# Shaping an antibody Fv against a ferredoxin

The target is a ferredoxin from Actinomycetes.

Target sequence: MARWSLEVDRDTCVGSGMCVSIAPDHFRLDAGTAEPVDGSVDPDDAVLEAAESCPMEAILVRDAAGERLAPEL

Starting Fv, numbered sequentially along each chain: VH: QVQLQQSGAELVKPGASVKLSCTPSGFTSDKYSIQWVKQRPEQGLEWIGRILPKKGSTKYDPKFQGKATITADTSSNTAYLQLSSLTSEDTAVYYCASDDLSSGSGLALEYWGQGTTVTVSS VL: DIEMTQSPSSLGVSVGEKVTMSCKSSQNLLKDDDGRYVLAWYQQKPGQSPKLLIYWASTRASGVPDRFTGTGSGTDFTLTISSVKAEDLAVYYCQQNLRNRYTFGAGTKLELK

All structures and outcomes here are computed, and none has been confirmed by experiment.

## Heavy-chain CDR-H1 and the surrounding loops

The variant with heavy-chain K31H+K59Y and light-chain D32Y is predicted to engage the target far less strongly than the starting design. Heavy-chain Lys31 originally hydrogen-bonds to the backbone of target Asp11 and Cys13 and lies against Thr12, Val14 and Met56, while the other two positions only graze the target. The variant has no reliable pose, so the loss of that long, flexible lysine is only a suspect.

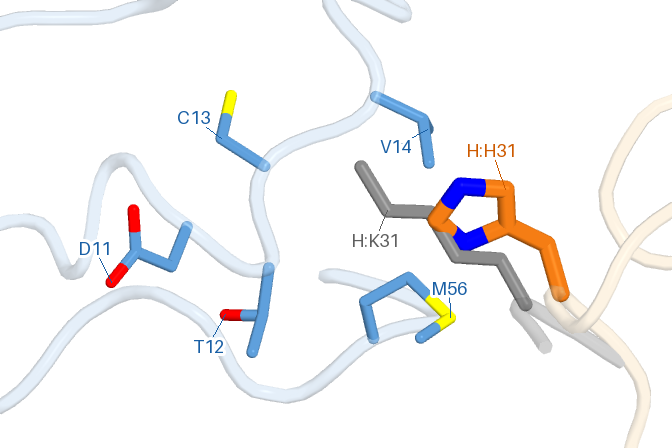
Heavy-chain K31H, with the old side chain gray, the new one orange, and target Asp11 to Val14 and Met56 blue. The close-ups each come from a single predicted structure, whose polar contacts are dashed; only those that persist from model to model count as bonds in the text.

Heavy-chain S57N with light-chain K31T is expected to make no real difference to binding. Heavy-chain Asn57 keeps serine's hydrogen bond to target Glu57, while light-chain Thr31 gives up packing against target Met18. Heavy-chain Lys55 trades its bond to the target Glu57 backbone for a salt bridge to Asp9, and heavy-chain Lys59 pairs with Glu57. Gains and losses may cancel, and the starting design stays.

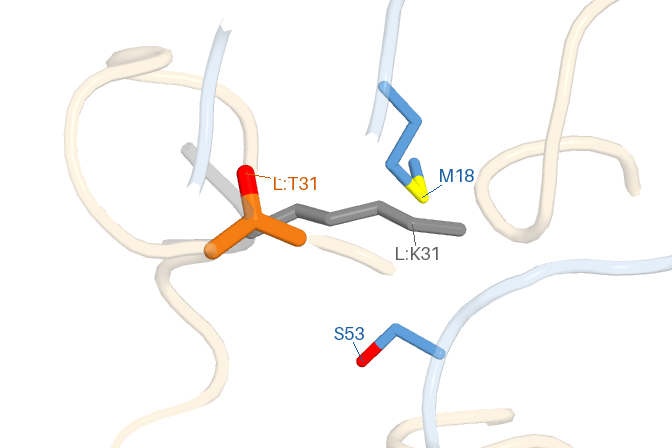
Light-chain K31T near target Met18 and Ser53.

Heavy-chain Y32R+L107Y with light-chain R99L greatly weakens predicted binding. Beforehand, heavy-chain Leu107 rests on target Pro55, and light-chain Arg99 forms a salt bridge with target Glu49. Leucine cannot replace that charge and tyrosine may crowd the proline, but no dependable pose emerges to check either idea.

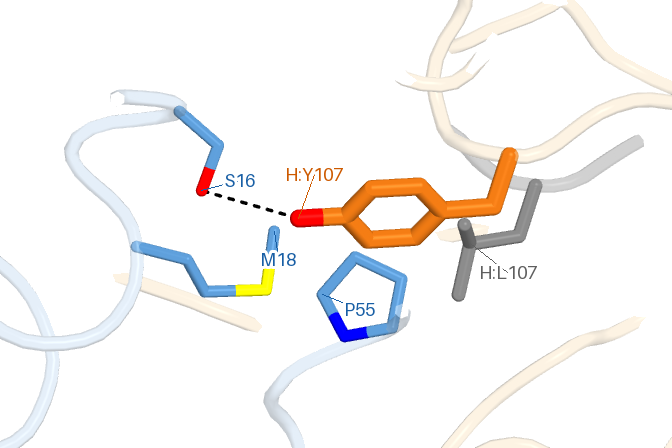
Heavy-chain L107Y with target Ser16, Met18 and Pro55.

With heavy-chain K31V and light-chain K31A+R99G, the modelled hold is far looser than the starting design's. Small side chains replace long, basic ones that reached the target's Asp11 loop, Met18 and Glu49, respectively. The complex becomes uncertain, plausibly because several anchors go together.

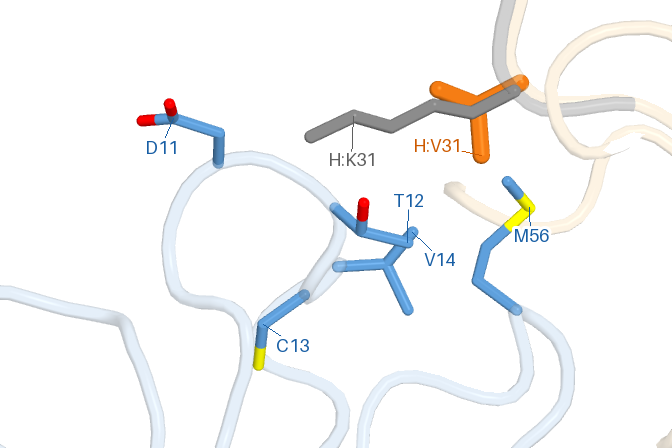
Heavy-chain K31V overlaid on the earlier pose, with target Asp11 to Val14 and Met56.

## CDR-H2 and the target's acidic loops

The heavy-chain R50W+S57G plus light-chain R99Y variant is expected to engage far less strongly than the starting design. It removes the arginines that pair with target Glu57 and Glu49, along with the serine hydroxyl that bonds to Glu57. Its placement is unresolved, though neutral rings seem poor substitutes opposite these carboxylates.

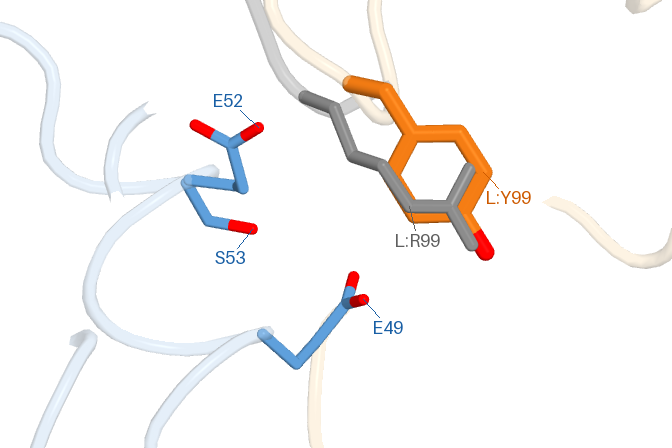
Light-chain R99Y overlaid on the earlier pose, with target Glu49, Glu52 and Ser53.

Heavy-chain K31Y+K54L+K55D is predicted to impair binding severely. Besides the contacts of heavy-chain Lys31, it puts at risk Lys54's packing against target Met56 and Lys55's bond to the target Glu57 backbone. No clear pose results; removing lysines and adding an aspartate likely suits this acidic surface badly.

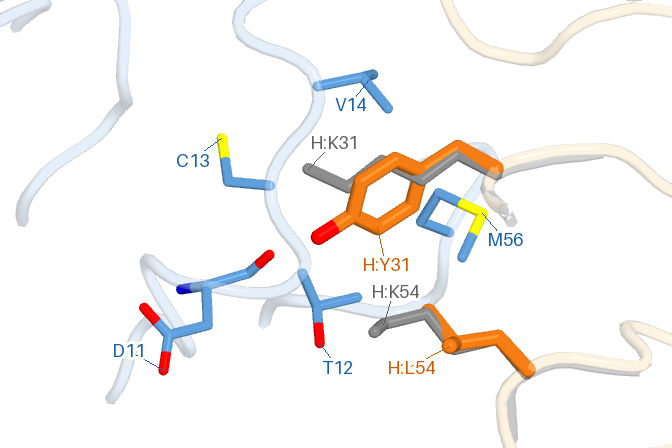
Heavy-chain K31Y+K54L overlaid on the earlier pose, with target Asp11 to Val14 and Met56.

Heavy-chain K55E+S102G weakens computed binding. Heavy-chain Glu55 cannot donate lysine's hydrogen bond to the target Glu57 backbone and merely brushes target Thr12. Position 102 skims target Val14 either way, so the charge reversal is the likelier cause.

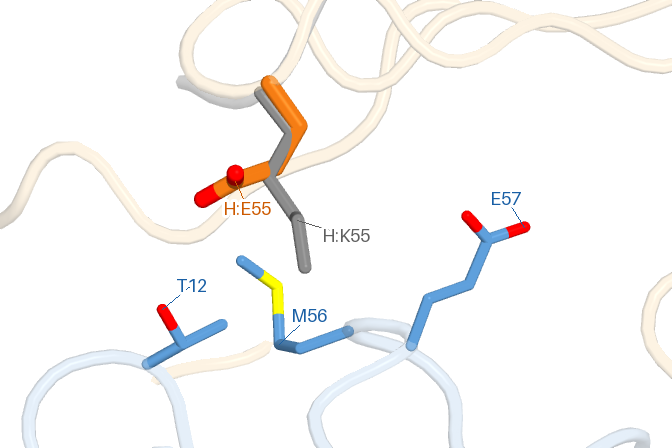
Heavy-chain K55E near target Thr12, Met56 and Glu57.

Against the starting design, heavy-chain K31H+S57G with light-chain N100T gives a far looser predicted hold. All the replaced residues made hydrogen bonds, light-chain Asn100 to the backbone of target Glu52 and Cys54. With no trustworthy pose, their contributions cannot be separated.

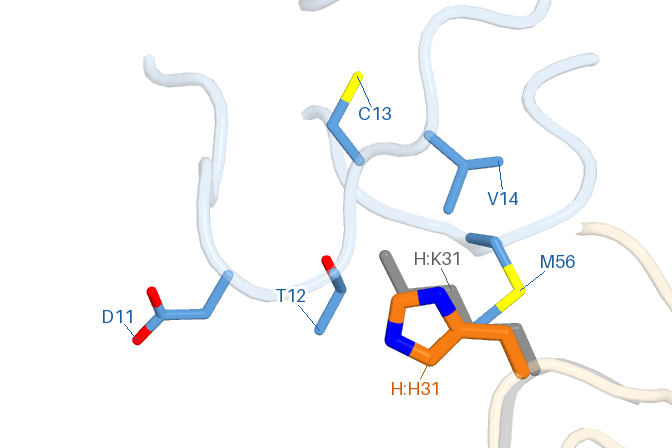
Heavy-chain K31H beside target Asp11 to Val14 and Met56.

The heavy-chain S57H plus light-chain L39F variant is predicted to engage more strongly than the starting design. Heavy-chain His57 keeps the hydrogen bond to target Glu57 and adds packing against Glu57 and Leu73. Nearby, heavy-chain Lys54 pairs with target Asp11, and Lys55 pairs with target Asp9 and leans on Thr12. Light-chain Phe39 makes no lasting contact, so histidine, which offers both a polar group and a flat ring, is the likelier contributor. Both changes carry forward.

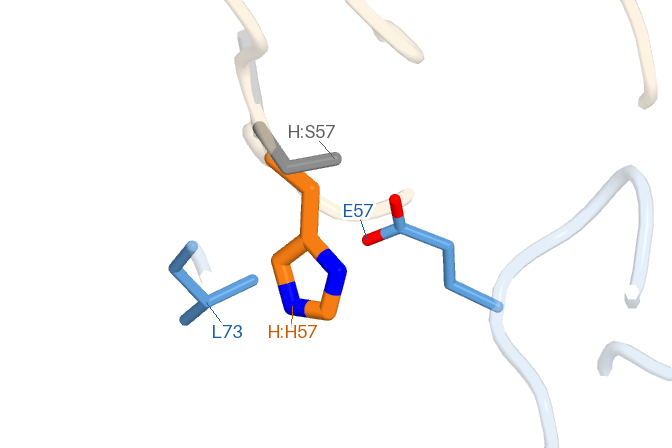
Heavy-chain S57H with target Glu57 and Leu73.

## Around target Pro55

Heavy-chain L107I with light-chain L30V+N100T is computed to impair binding relative to the best design so far. Heavy-chain Ile107 loses target Pro55, and light-chain Thr100 touches target Ser53 in place of asparagine's backbone bonds. Heavy-chain Lys31 also loses its bond to target Cys13. New contacts, including light-chain Val30 against target Met18 and Ile22, apparently do not compensate.

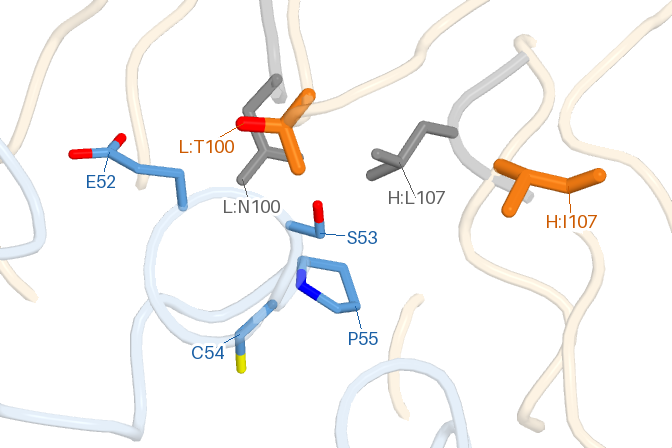
Light-chain N100T and heavy-chain L107I with target Glu52 to Pro55.

Heavy-chain R50K+L52I+K59Y sharply weakens modelled binding. In the best design so far, heavy-chain Arg50 pairs with target Glu57, Leu52 lies against target Met56 and Glu57, and Lys59 bridges target Glu52 and Glu57. The variant cannot be placed reliably. Tyrosine removes a charge, and even the conservative changes alter reach and branching, which may matter here.

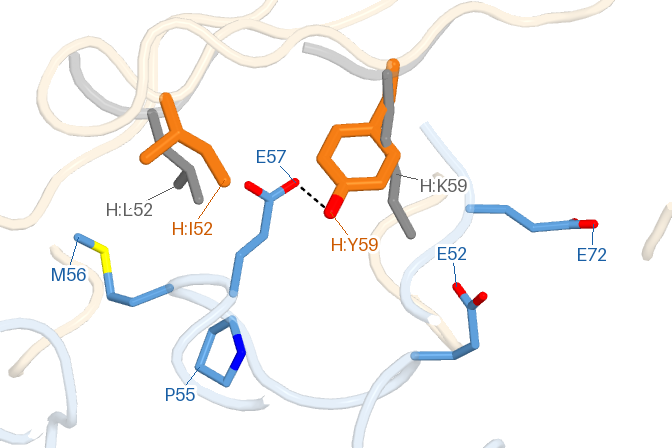
Heavy-chain L52I+K59Y with target Glu52, Pro55, Met56, Glu57 and Glu72.

With heavy-chain S102L and light-chain L30I+N100H, the expected hold is looser than that of the best design so far. Heavy-chain Leu102 gains packing against target Val14, and light-chain His100 covers target Ser53 to Pro55, keeping the backbone bond to Cys54 but losing that to Glu52. Asparagine's precise hydrogen bonding may be worth more than the added surface.

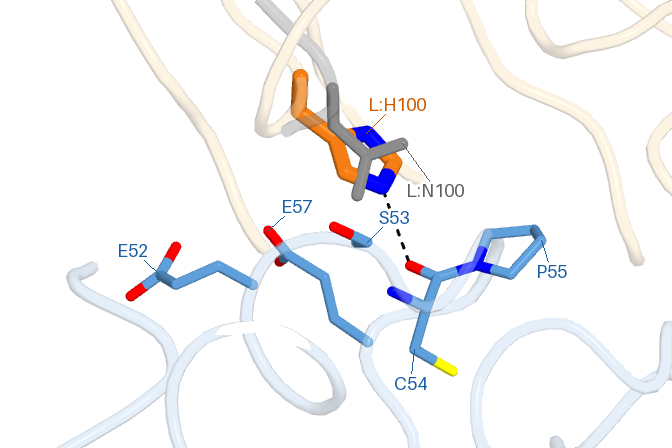
Light-chain N100H with target Glu52 to Pro55 and Glu57.

## The light-chain loops and the interface rim

The light-chain D33I+A61E+L98R variant is computed to engage more strongly than the best design so far. Light-chain Asp33 only grazed target Ser21, whereas Ile33 settles against Val20. Light-chain Arg98 forms a salt bridge with target Glu49, which leucine hardly reached. Light-chain Leu30, Lys31 and Val38 also gain contacts with target Ser53, Ser21 and Met18, respectively, though heavy-chain Lys54 loses target Asp11. Matching nonpolar to nonpolar and base to acid plausibly explains the gain, since light-chain Glu61 has no stable contact. All three changes are kept.

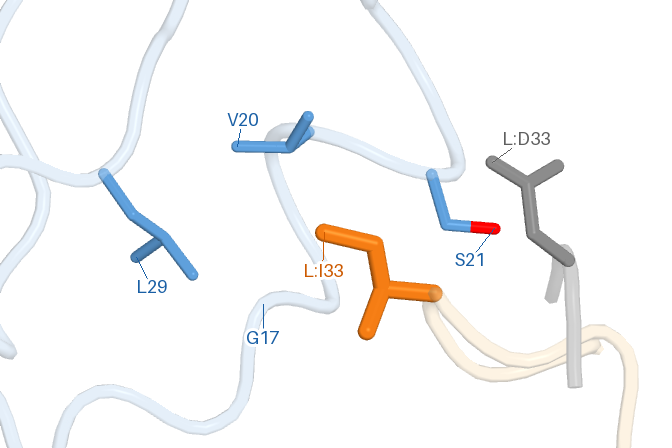
Light-chain D33I, the earlier binder overlaid on the variant's pose, with target Gly17, Val20, Ser21 and Leu29.

Heavy-chain A108D+E110A with light-chain D34L is predicted to improve binding. None of these positions holds a steady contact before or after, and light-chain Leu30 loses target Ser53, so the contacts do not explain it. Carrying less net negative charge might help against an acidic target. These changes also carry forward.

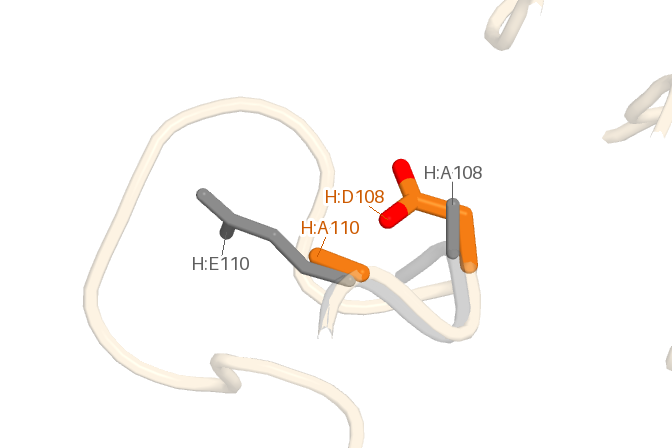
Heavy-chain A108D+E110A, with no target residue near enough to draw.

## CDR-L3 and CDR-H2

Heavy-chain H57K with light-chain R99H weakens predicted binding. Heavy-chain Lys57 still touches target Glu57 but loses the hydrogen bond and the Leu73 packing. Light-chain His99 hydrogen-bonds to target Glu49, without arginine's salt bridge or the backbone bond to Ser53. Either loss could be responsible.

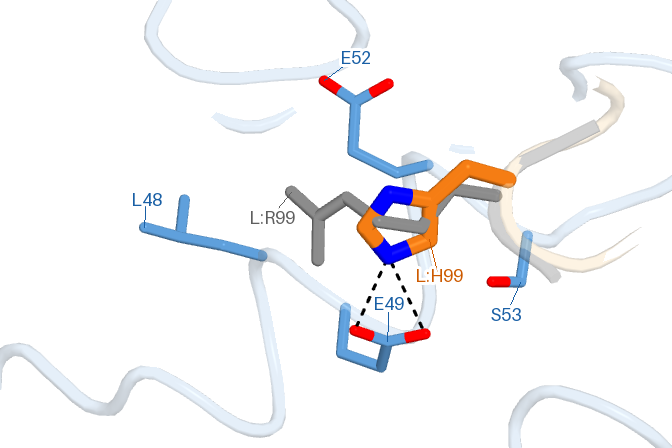
Light-chain R99H with target Leu48, Glu49, Glu52 and Ser53.

Judged against the best design so far, light-chain K31R+R98Y+R99G has a looser modelled hold. Light-chain Arg31 keeps the bond to target Ser21, which uses the binder's backbone. Light-chain Tyr98 packs against and hydrogen-bonds to target Glu49, while Gly99 scarcely reaches the target. Glu49 is left without its arginine partners, the likely cost.

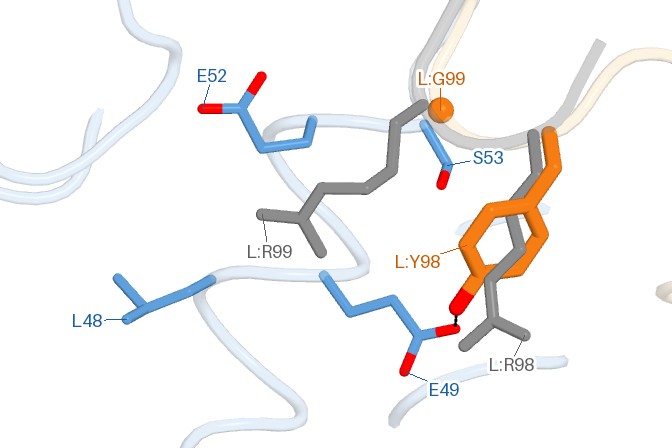
Light-chain R98Y+R99G with target Leu48, Glu49, Glu52 and Ser53.

The heavy-chain K54A+S102F variant is predicted to engage about as strongly as the best design so far. Heavy-chain Ala54 gives up most of lysine's contact with target Thr12 and Met56, Phe102 finds no steady partner, and Lys55 loses its salt bridge to target Asp9. Those contacts appear dispensable, but the variant is not kept.

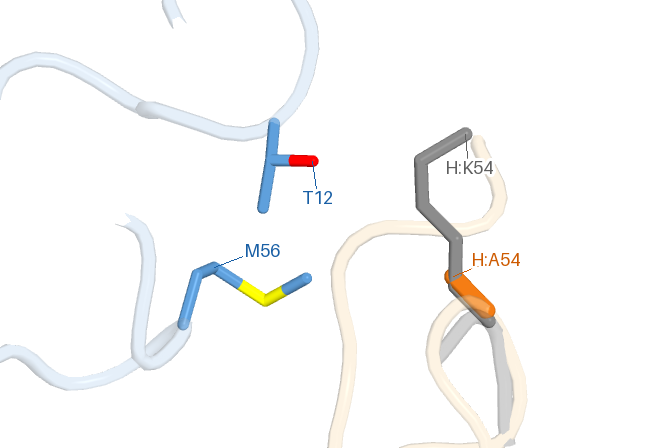
Heavy-chain K54A near target Thr12 and Met56.

Heavy-chain R50W+L52G with light-chain N100G is expected to impair binding heavily. The original side chains supply a salt bridge to target Glu57, packing against Met56, and backbone bonds to Glu52 and Cys54. No convincing pose remains, consistent with this stretch of the target being central to the interface.

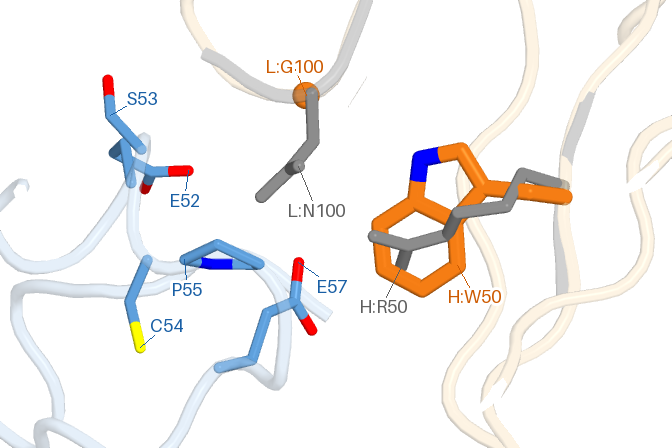
Light-chain N100G and heavy-chain R50W overlaid on the earlier pose, with target Glu52 to Pro55 and Glu57.

## What this ferredoxin wants from a binder

The best design overall carries heavy-chain S57H+A108D+E110A and light-chain D33I+D34L+L39F+A61E+L98R. It is predicted to bind far better than the start, with a confidently modelled interface.

Final sequence: VH: QVQLQQSGAELVKPGASVKLSCTPSGFTSDKYSIQWVKQRPEQGLEWIGRILPKKGHTKYDPKFQGKATITADTSSNTAYLQLSSLTSEDTAVYYCASDDLSSGSGLDLAYWGQGTTVTVSS VL: DIEMTQSPSSLGVSVGEKVTMSCKSSQNLLKDILGRYVFAWYQQKPGQSPKLLIYWASTRESGVPDRFTGTGSGTDFTLTISSVKAEDLAVYYCQQNRRNRYTFGAGTKLELK

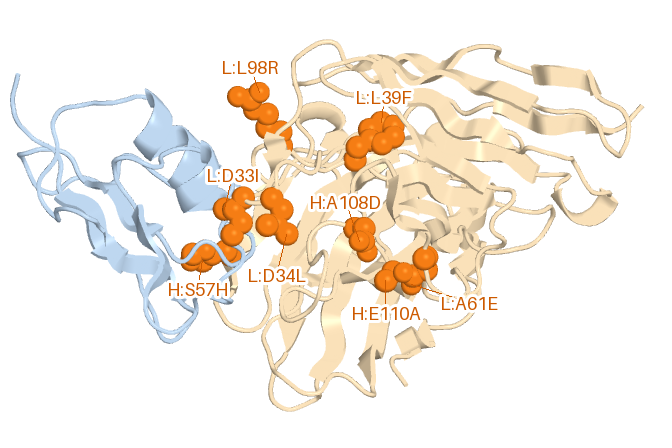
The final complex, with the target pale blue, the binder pale orange and the changed side chains as orange spheres.

The predictions favor positive side chains facing the target's glutamates: heavy-chain Arg50 and Lys59 around Glu57 and Glu52, and light-chain Arg98 and Arg99 at Glu49. They also favor hydrogen bonds to exposed target backbone from heavy-chain Lys31 and Lys55 and light-chain Asn100, and a histidine at heavy-chain 57 that both bonds and packs.

Nonpolar contacts complete the modelled site. Heavy-chain Leu52, Leu101 and Leu107 cover target Pro55 and Met56, while light-chain Leu30, Ile33 and Val38 meet the helix spanning target Met18 to Ile22.

The predictions argue against acids at heavy-chain 55, and against replacing heavy-chain Lys31 or Arg50, or light-chain Arg99 or Asn100. Heavy-chain 54 looks more tolerant. Every variant combines changes, so each of these single-position preferences remains an inference.